Scientist: The target is a glucose-1-phosphate adenylyltransferase from Nitrososphaerota, possibly just one domain of it, and the binder is an 87-residue minibinder.

The target sequence: MYGDTIFDFSLRNMIKQHKAKKAFTTMSLYEYKTNLEYGVINTSKTGKVTSWEEKPEIKANINMGCYVMEPGILKYIPKNKPYGMDDVIKKAMKNKKLVSSFITKKGFMDIGNKESYKQANEEFTKKSRKRQK

The starting design: SRYPRSRALREAAAKMSGREVMEMLAAEPDAARRNEIARIAKEERLKRPGLSPERRRMIEEALRIGAEDPEPPQVVEEDGDDGLLLN

The two are predicted to dock like this:
């Protein structure tokens, strides 16, 4: 995967969207799509089979770990507990703060095994050197 | 200026966490001074060892945007150890 593709989004556009939406925090996301390797069975509350989906497509918005935030976010950081950004964001939402999403068009590589990860890293390095020239 | 001069602010910022910078920003009522604090904090972050190329690029872009915007929001990355990194 090329280096620009892994984190290739415009911070300038993310900030513009943040301001336009008057968000308290904006999260960078990308839409991940994959197919499950299984049949998925849905059941009712009583256990009756209600549907069968063979190898369905699953979509998820993956957190890319970059945020645009207002300083007021500090109020939601726990002082006496371990925390992650998910705890902070949940608390902001509970307090009616707008948390918006910035979904990039560039994909995050699916790094599903060691060899794929290795290859992606090598390709990223090559692309970085070429662009500097 | 009565409050720490740029040199004193840089010395403090060289060791400040992202949270500490955010606390300073939240306590500062003047927009121009908030912009200066944020700029200096980012400049000092660029000097710290262990900064990945991706994080360096992000901070540099945030600095460019901050030079154009009188009240930029803060760009933050999650440190894998539950910390906040101000970019």
């Amino acid at each position: 995967m090329y280096g620009d593709t892994i984190f290739d989004f415009s911070l300038r556009n993310m900030i513009k969207q943040h301001k336009a939406k008057k968000a308290f925090t904006t999260m960078s996301l990308y839409e991940y799509k994959t197919n499950l390797e299984y049949g998925v069975i849905n059941t009712s509350k009583t256990g009756k089979v209600t549907s069968w989906e063979e190898k369905p497509e699953i979509k998820a918005n993956i957190n890319m770990g970059c945020y645009v935030m207002e300083p007021g976010i500090l109020k939601y950081i726990p002082k006496n507990k371990p925390y992650g950004m998910d705890d902070v964001i949940k608390k902001a939402m509970k307090n009616k703060k707008l948390v918006s999403s910035f979904i990039t068009k560039k994909g995050f590589m699916d790094i599903g095994n060691k060899e794929s990860y290795k290859q992606a890293n090598e390709e990223f390095t090559k692309k970085s050197r070429k662009r500097q020239k | 200026s009565r409050y720490p001069r740029s040199r004193a602010l840089r010395e403090a910022a060289a060791k400040m966490s992202g949270r500490e910078v955010m606390e300073m920003l939240a306590a500062e009522p003047d927009a121009a001074r908030r912009n200066e604090i944020a700029r200096i904090a980012k400049e000092e972050r660029l000097k710290r060892p262990g900064l990945s190329p991706e994080r360096r690029r992000m901070i540099e872009e945030a600095l460019r945007i901050g030079a154009e915007d009188p009240e930029p929001p803060q760009v933050v990355e999650e440190d894998g150890d539950d910390g906040l990194l101000l970019n």

Where do they meet?

Colleague: At a target strand running from C66 to M69, the helix carrying L11, R12, I15 and K19, and nearby loops. The binder's short strand pairs with the target's, while its fourth helix lies against F9, L11, R12 and I15. All structures here are computed, and every effect on binding is a model's judgment of the interface, not a measurement.

Scientist: What does E77I do in the binder's strand?

Colleague: It is predicted to improve binding and becomes the running best. The glutamate only grazes target G65, and isoleucine grazes G65 and C66. The pose shifts, settling binder E78 against target G65 and Y67. Isoleucine's preference for strands may help, since its own contacts are slight.

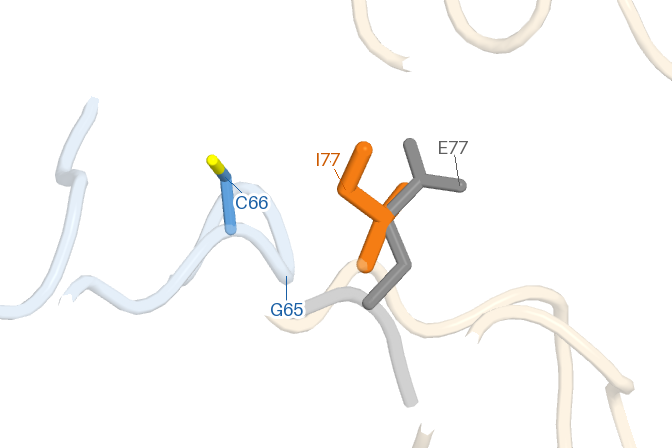
E77I near target G65 and C66, with the old side chain gray, the new one orange and target residues blue, as in all the close-ups. Each close-up shows one of several predicted models, with close polar atoms joined by dashes; the text counts only contacts that most of the models share.

Scientist: And E61L/I65N/Q74A/V76I?

Colleague: That mutant ranks far lower, and the model cannot place it with confidence. It alters the binder's contacts with target L11, R12 and I15, including E61's salt bridge to R12, along with two strand residues paired to Y67 and M69. Polar asparagine may suit the hydrophobic patch poorly, but no single mutation can be blamed.

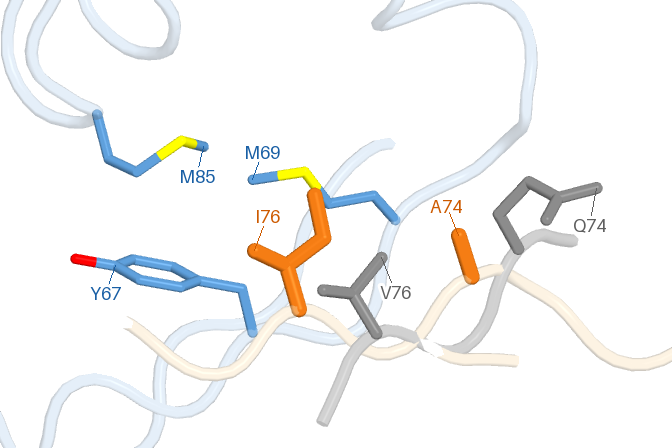
V76I and Q74A with target Y67, M69 and M85.

Scientist: How does V76L/E78V fare?

Colleague: It is predicted to be neutral. Both positions keep their backbone hydrogen bonds, but 76 loses side-chain contact with target Y67, and 78 loses its hydrogen bond to Y67 and its packing against G65 and M85. As the pose shifts, binder M22 reaches target M69 and binder E23 reaches Y83, perhaps compensating.

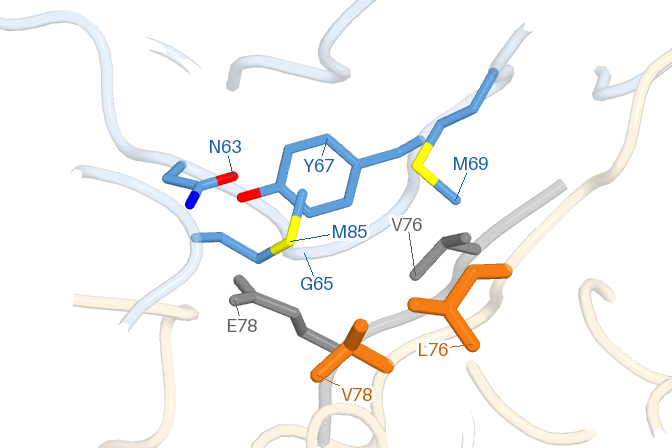
V76L and E78V with target G65, Y67, M69 and M85.

Scientist: What about A31R/Q74L?

Colleague: This pair is predicted to bind better and is carried forward. Binder Q74 offers only a backbone hydrogen bond to target M69. Leucine keeps it and nestles against the target's M69, P71 and L74. Position 31 makes no steady contact before or after, so the new hydrophobic packing is the likelier cause.

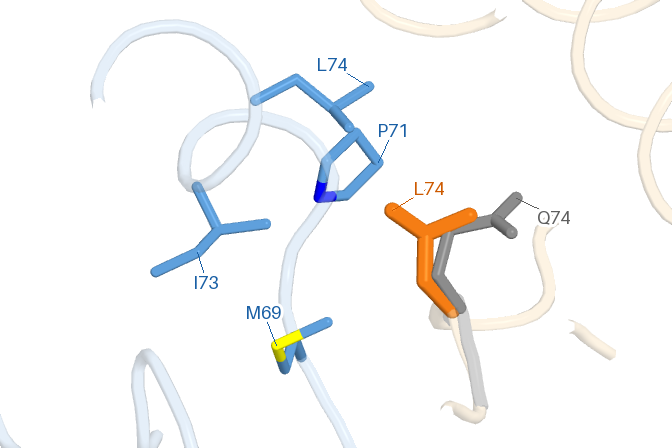
Q74L with target M69, P71, I73 and L74.

Scientist: Suppose that binder leucine then changes, with L74R?

Colleague: The mutant is expected to be a much weaker binder. The backbone bond to target M69 survives, but the side-chain packing against all three target residues disappears. This lone change shows that the position matters, presumably because a charged side chain is a poor match for a nonpolar patch.

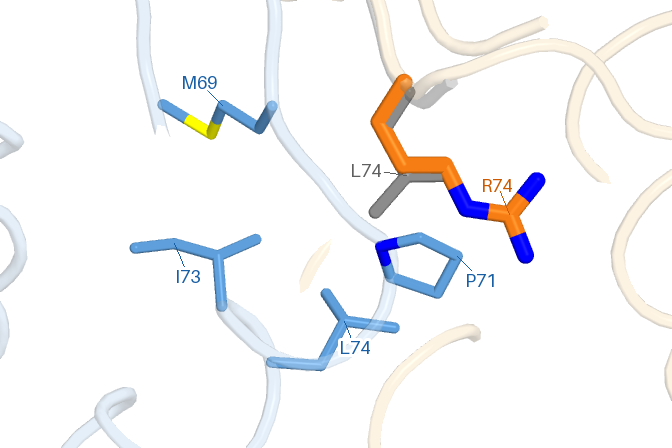
L74R with target M69, P71, I73 and L74.

Scientist: What happens with M58L/E68K/D69Q/I77N?

Colleague: It is predicted to impair binding severely. Binder 68 goes from a salt bridge with target R12 to a like charge beside it, and 69 trades its salt bridge with K19 for a hydrogen bond. L58 no longer reaches target F7, N77 makes only glancing contacts, and binder P73 loses I15. Charge repulsion is a plausible culprit among several.

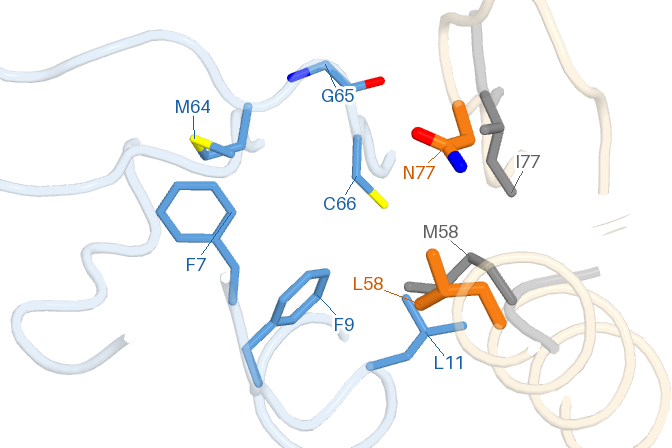
M58L and I77N with target F7, F9, L11, G65 and C66.

Scientist: And the combination A26S/R57V/L74A/I77F?

Colleague: It ranks far below the running best. Alanine at binder 74 still touches target M69 but is too short for the target's P71 and L74. F77 gains packing against target C66, while S26 and V57 merely brush the surface. Losing the leucine probably costs most, though it isn't isolated here.

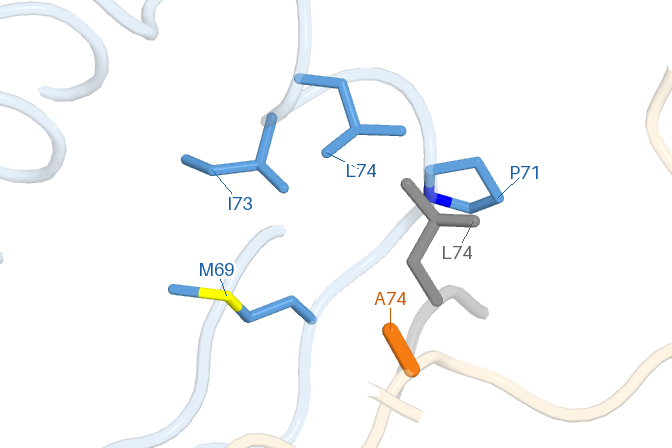
L74A with target M69, P71, I73 and L74.

Scientist: Where does E61M/E78S land?

Colleague: It is predicted to bind worse. Methionine meets target L11 just as glutamate does. Serine keeps the backbone bond to target G65 but gives up Y67 and M85, and binder P73 loses I15. The lost contacts at 78 may explain it, although removing an acid near target R12 could also contribute.

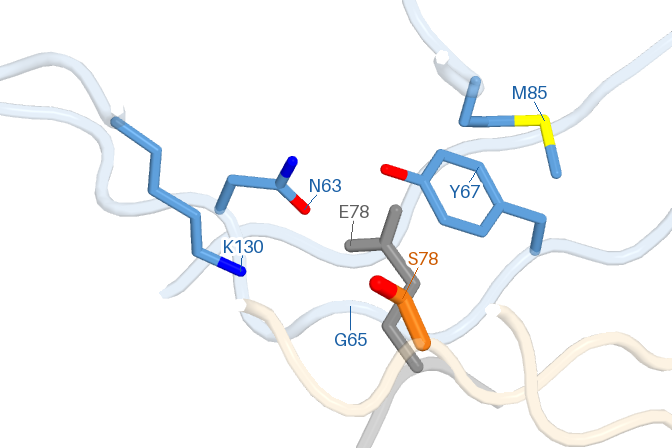
E78S with target G65, Y67 and M85.

Scientist: What about A13L, in the binder's first helix?

Colleague: The prediction is essentially unchanged. Neither residue makes steady contact with the target, so the added bulk has nothing there to grip.

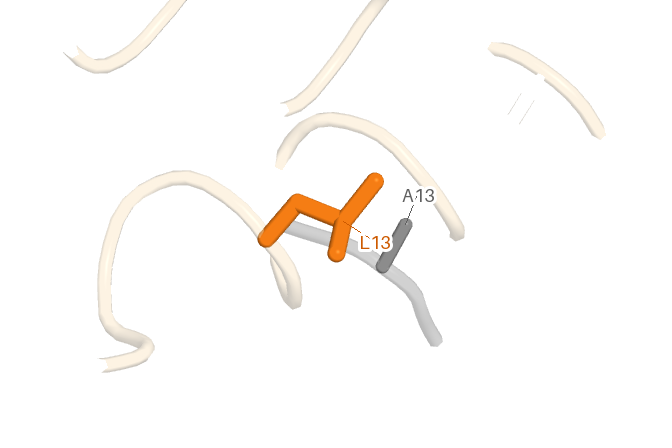
A13L, with no target residue close enough to be drawn.

Scientist: How does R34Q/E54A/G83P/L86R compare?

Colleague: It ranks higher and becomes the running best. Binder 86 goes from no steady contact to a salt bridge with target D87. Q34 skims the target's P71 and L74 as arginine does, A54 loosens the contact with F7, and binder P73 loses I15. P83 makes no steady contact but might stiffen the binder's tail. The salt bridge is an appealing explanation, without being tested alone.

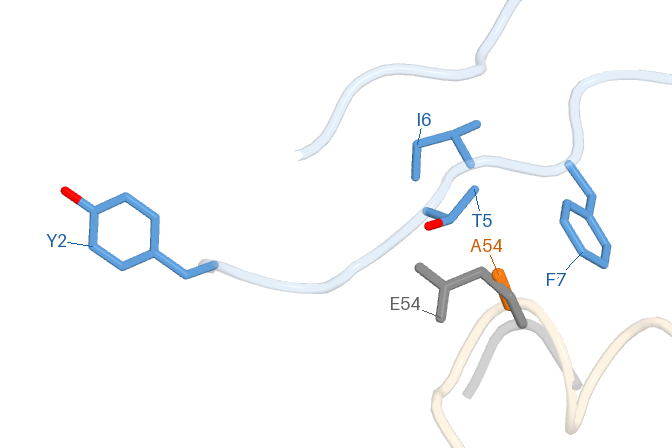
E54A with target Y2, T5, I6 and F7.

Scientist: What does V76E/E78D do?

Colleague: It is predicted to be neutral. Both backbone bonds persist. Binder 76 keeps target Y67 but loses M69, and the shorter acid at 78 rests against G65 instead of Y67. Meanwhile binder M22 gains the target's M69 and L74, which may offset the losses.

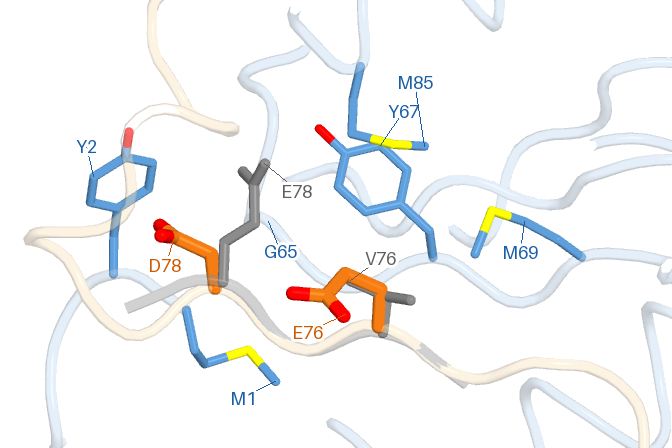
V76E and E78D with target G65, Y67, M69 and M85.

Scientist: And M22F/L74A/E78F/R86L?

Colleague: That one is predicted to be strongly deleterious. Binder F22 extends its reach from the target's I77 to its L74, Y83 and M85. But binder 74 and 78 lose their packing and their backbone bonds to M69 and G65, binder V76 loses its packing against Y67, and the D87 salt bridge goes. The strand pairing seems to fray at both ends.

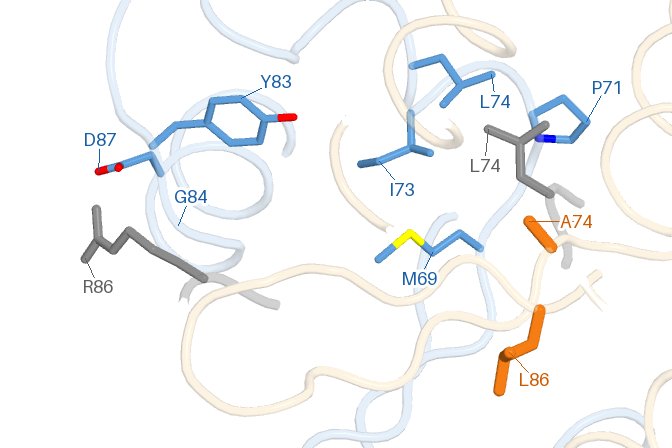
L74A and R86L with target M69, P71, L74 and D87.

Scientist: Does I65M change anything?

Colleague: It ranks about level with the running best. Methionine covers the same target residues, L11, R12 and I15, so either hydrophobic shape appears to serve.

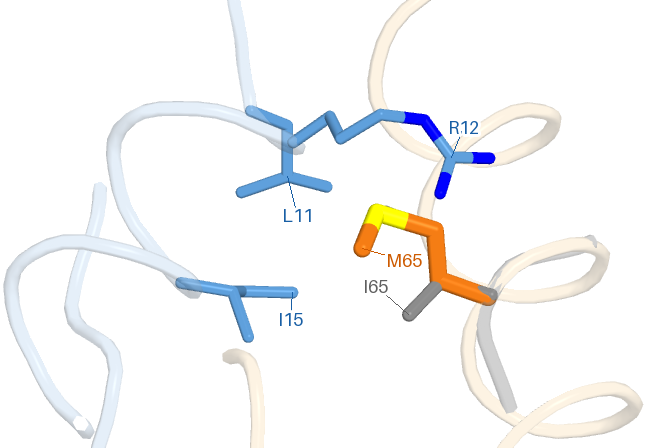
I65M with target L11, R12 and I15, the old binder laid onto the new pose.

Scientist: What about P53N?

Colleague: No real change in binding is predicted. The binder's proline only brushes target D4, and asparagine makes no steady contact, so little seems to be at stake.

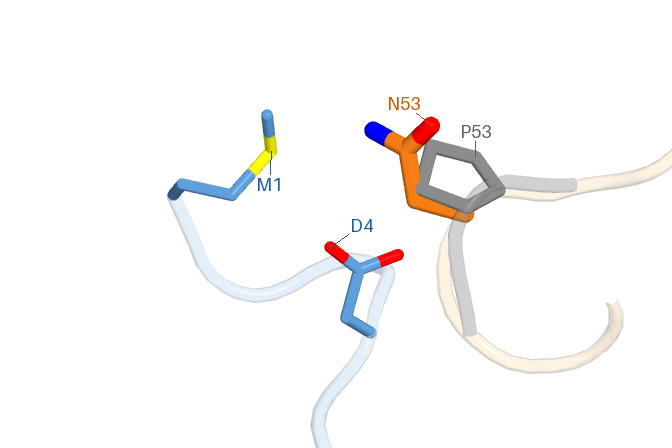
P53N near target M1 and D4, the old binder laid onto the new pose.

Scientist: And R19A/L25V in the binder's second helix?

Colleague: The pair is predicted to be neutral. Arginine lies against target Y83 and hydrogen-bonds to its backbone, while alanine keeps the contact and bonds through its own backbone. Valine still meets the target's L74, and binder A26 gains the target's I77. Smaller side chains apparently suffice.

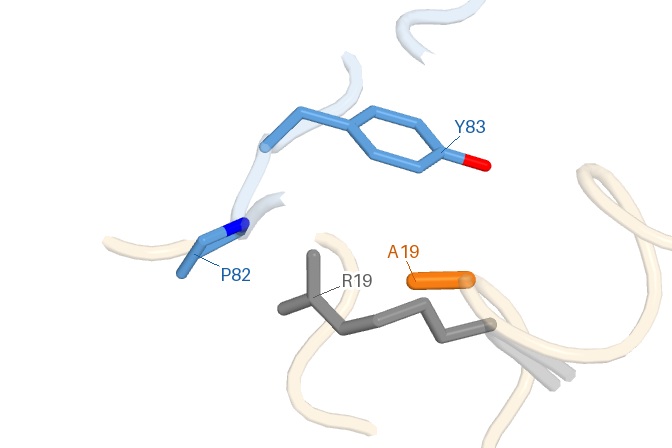
R19A with target P82 and Y83.

Scientist: How does R55L do?

Colleague: It ranks about the same. Binder 55 loses its contact with target F7, and so does binder M58, which suggests that F7 contributes little.

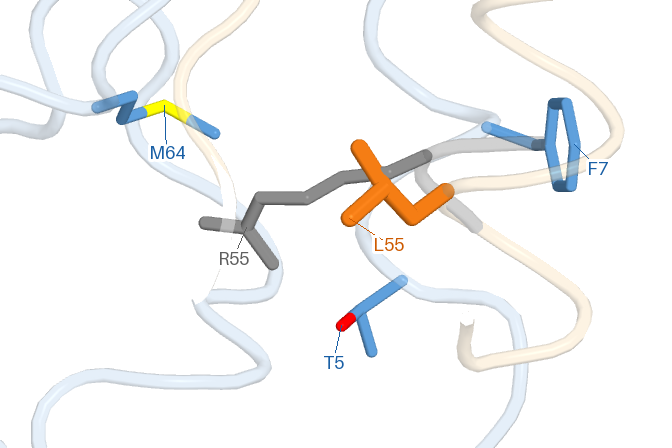
R55L with target T5, F7 and M64.

Scientist: And E78Q?

Colleague: It is expected to bind about as well. Glutamine preserves the backbone bond to target G65 and the contact with Y67, and adds packing against G65, while binder L84 picks up target Y83. The negative charge looks dispensable here.

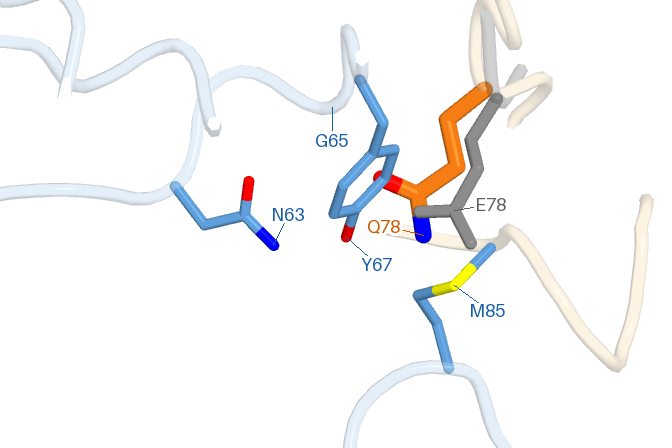
E78Q with target N63, G65, Y67 and M85.

Scientist: So which design is best overall?

Colleague: The one carrying E77I, A31R/Q74L and R34Q/E54A/G83P/L86R. It ranks far above the start, with a confidently predicted interface in which binder R31 now also touches target P71.

Its sequence: SRYPRSRALREAAAKMSGREVMEMLAAEPDRARQNEIARIAKEERLKRPGLSPARRRMIEEALRIGAEDPEPPLVVIEDGDDPLLRN

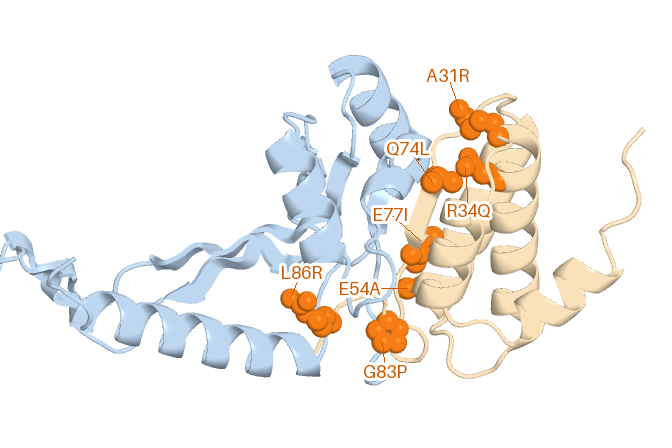
The whole final complex, with the target pale blue, the binder pale orange and side chains that differ from the start as orange spheres.

Scientist: What does this target want from a binder?

Colleague: The predictions favor a strand whose positions 74, 76 and 78 pair through the backbone with target M69, Y67 and G65. The clearest side-chain preference is leucine at binder 74, filling the patch formed by the target's M69, P71 and L74. Isoleucine is favored over glutamate at 77, while 76 and 78 tolerate several substitutions when the pairing holds.

On the binder's fourth helix, the favored designs keep hydrophobic residues at 58 and 65 over target L11, with isoleucine or methionine at 65. They also place acids at binder 61, 68 and 69 toward target R12 and K19, and arginine at 86 toward D87, though these charges change only in combination with other mutations.

The main thing to avoid is arginine at binder 74. Alanine there, lysine at 68, asparagine at 65 and serine or phenylalanine at 78 are also suspect, but each appears only alongside other changes in mutants predicted to bind worse.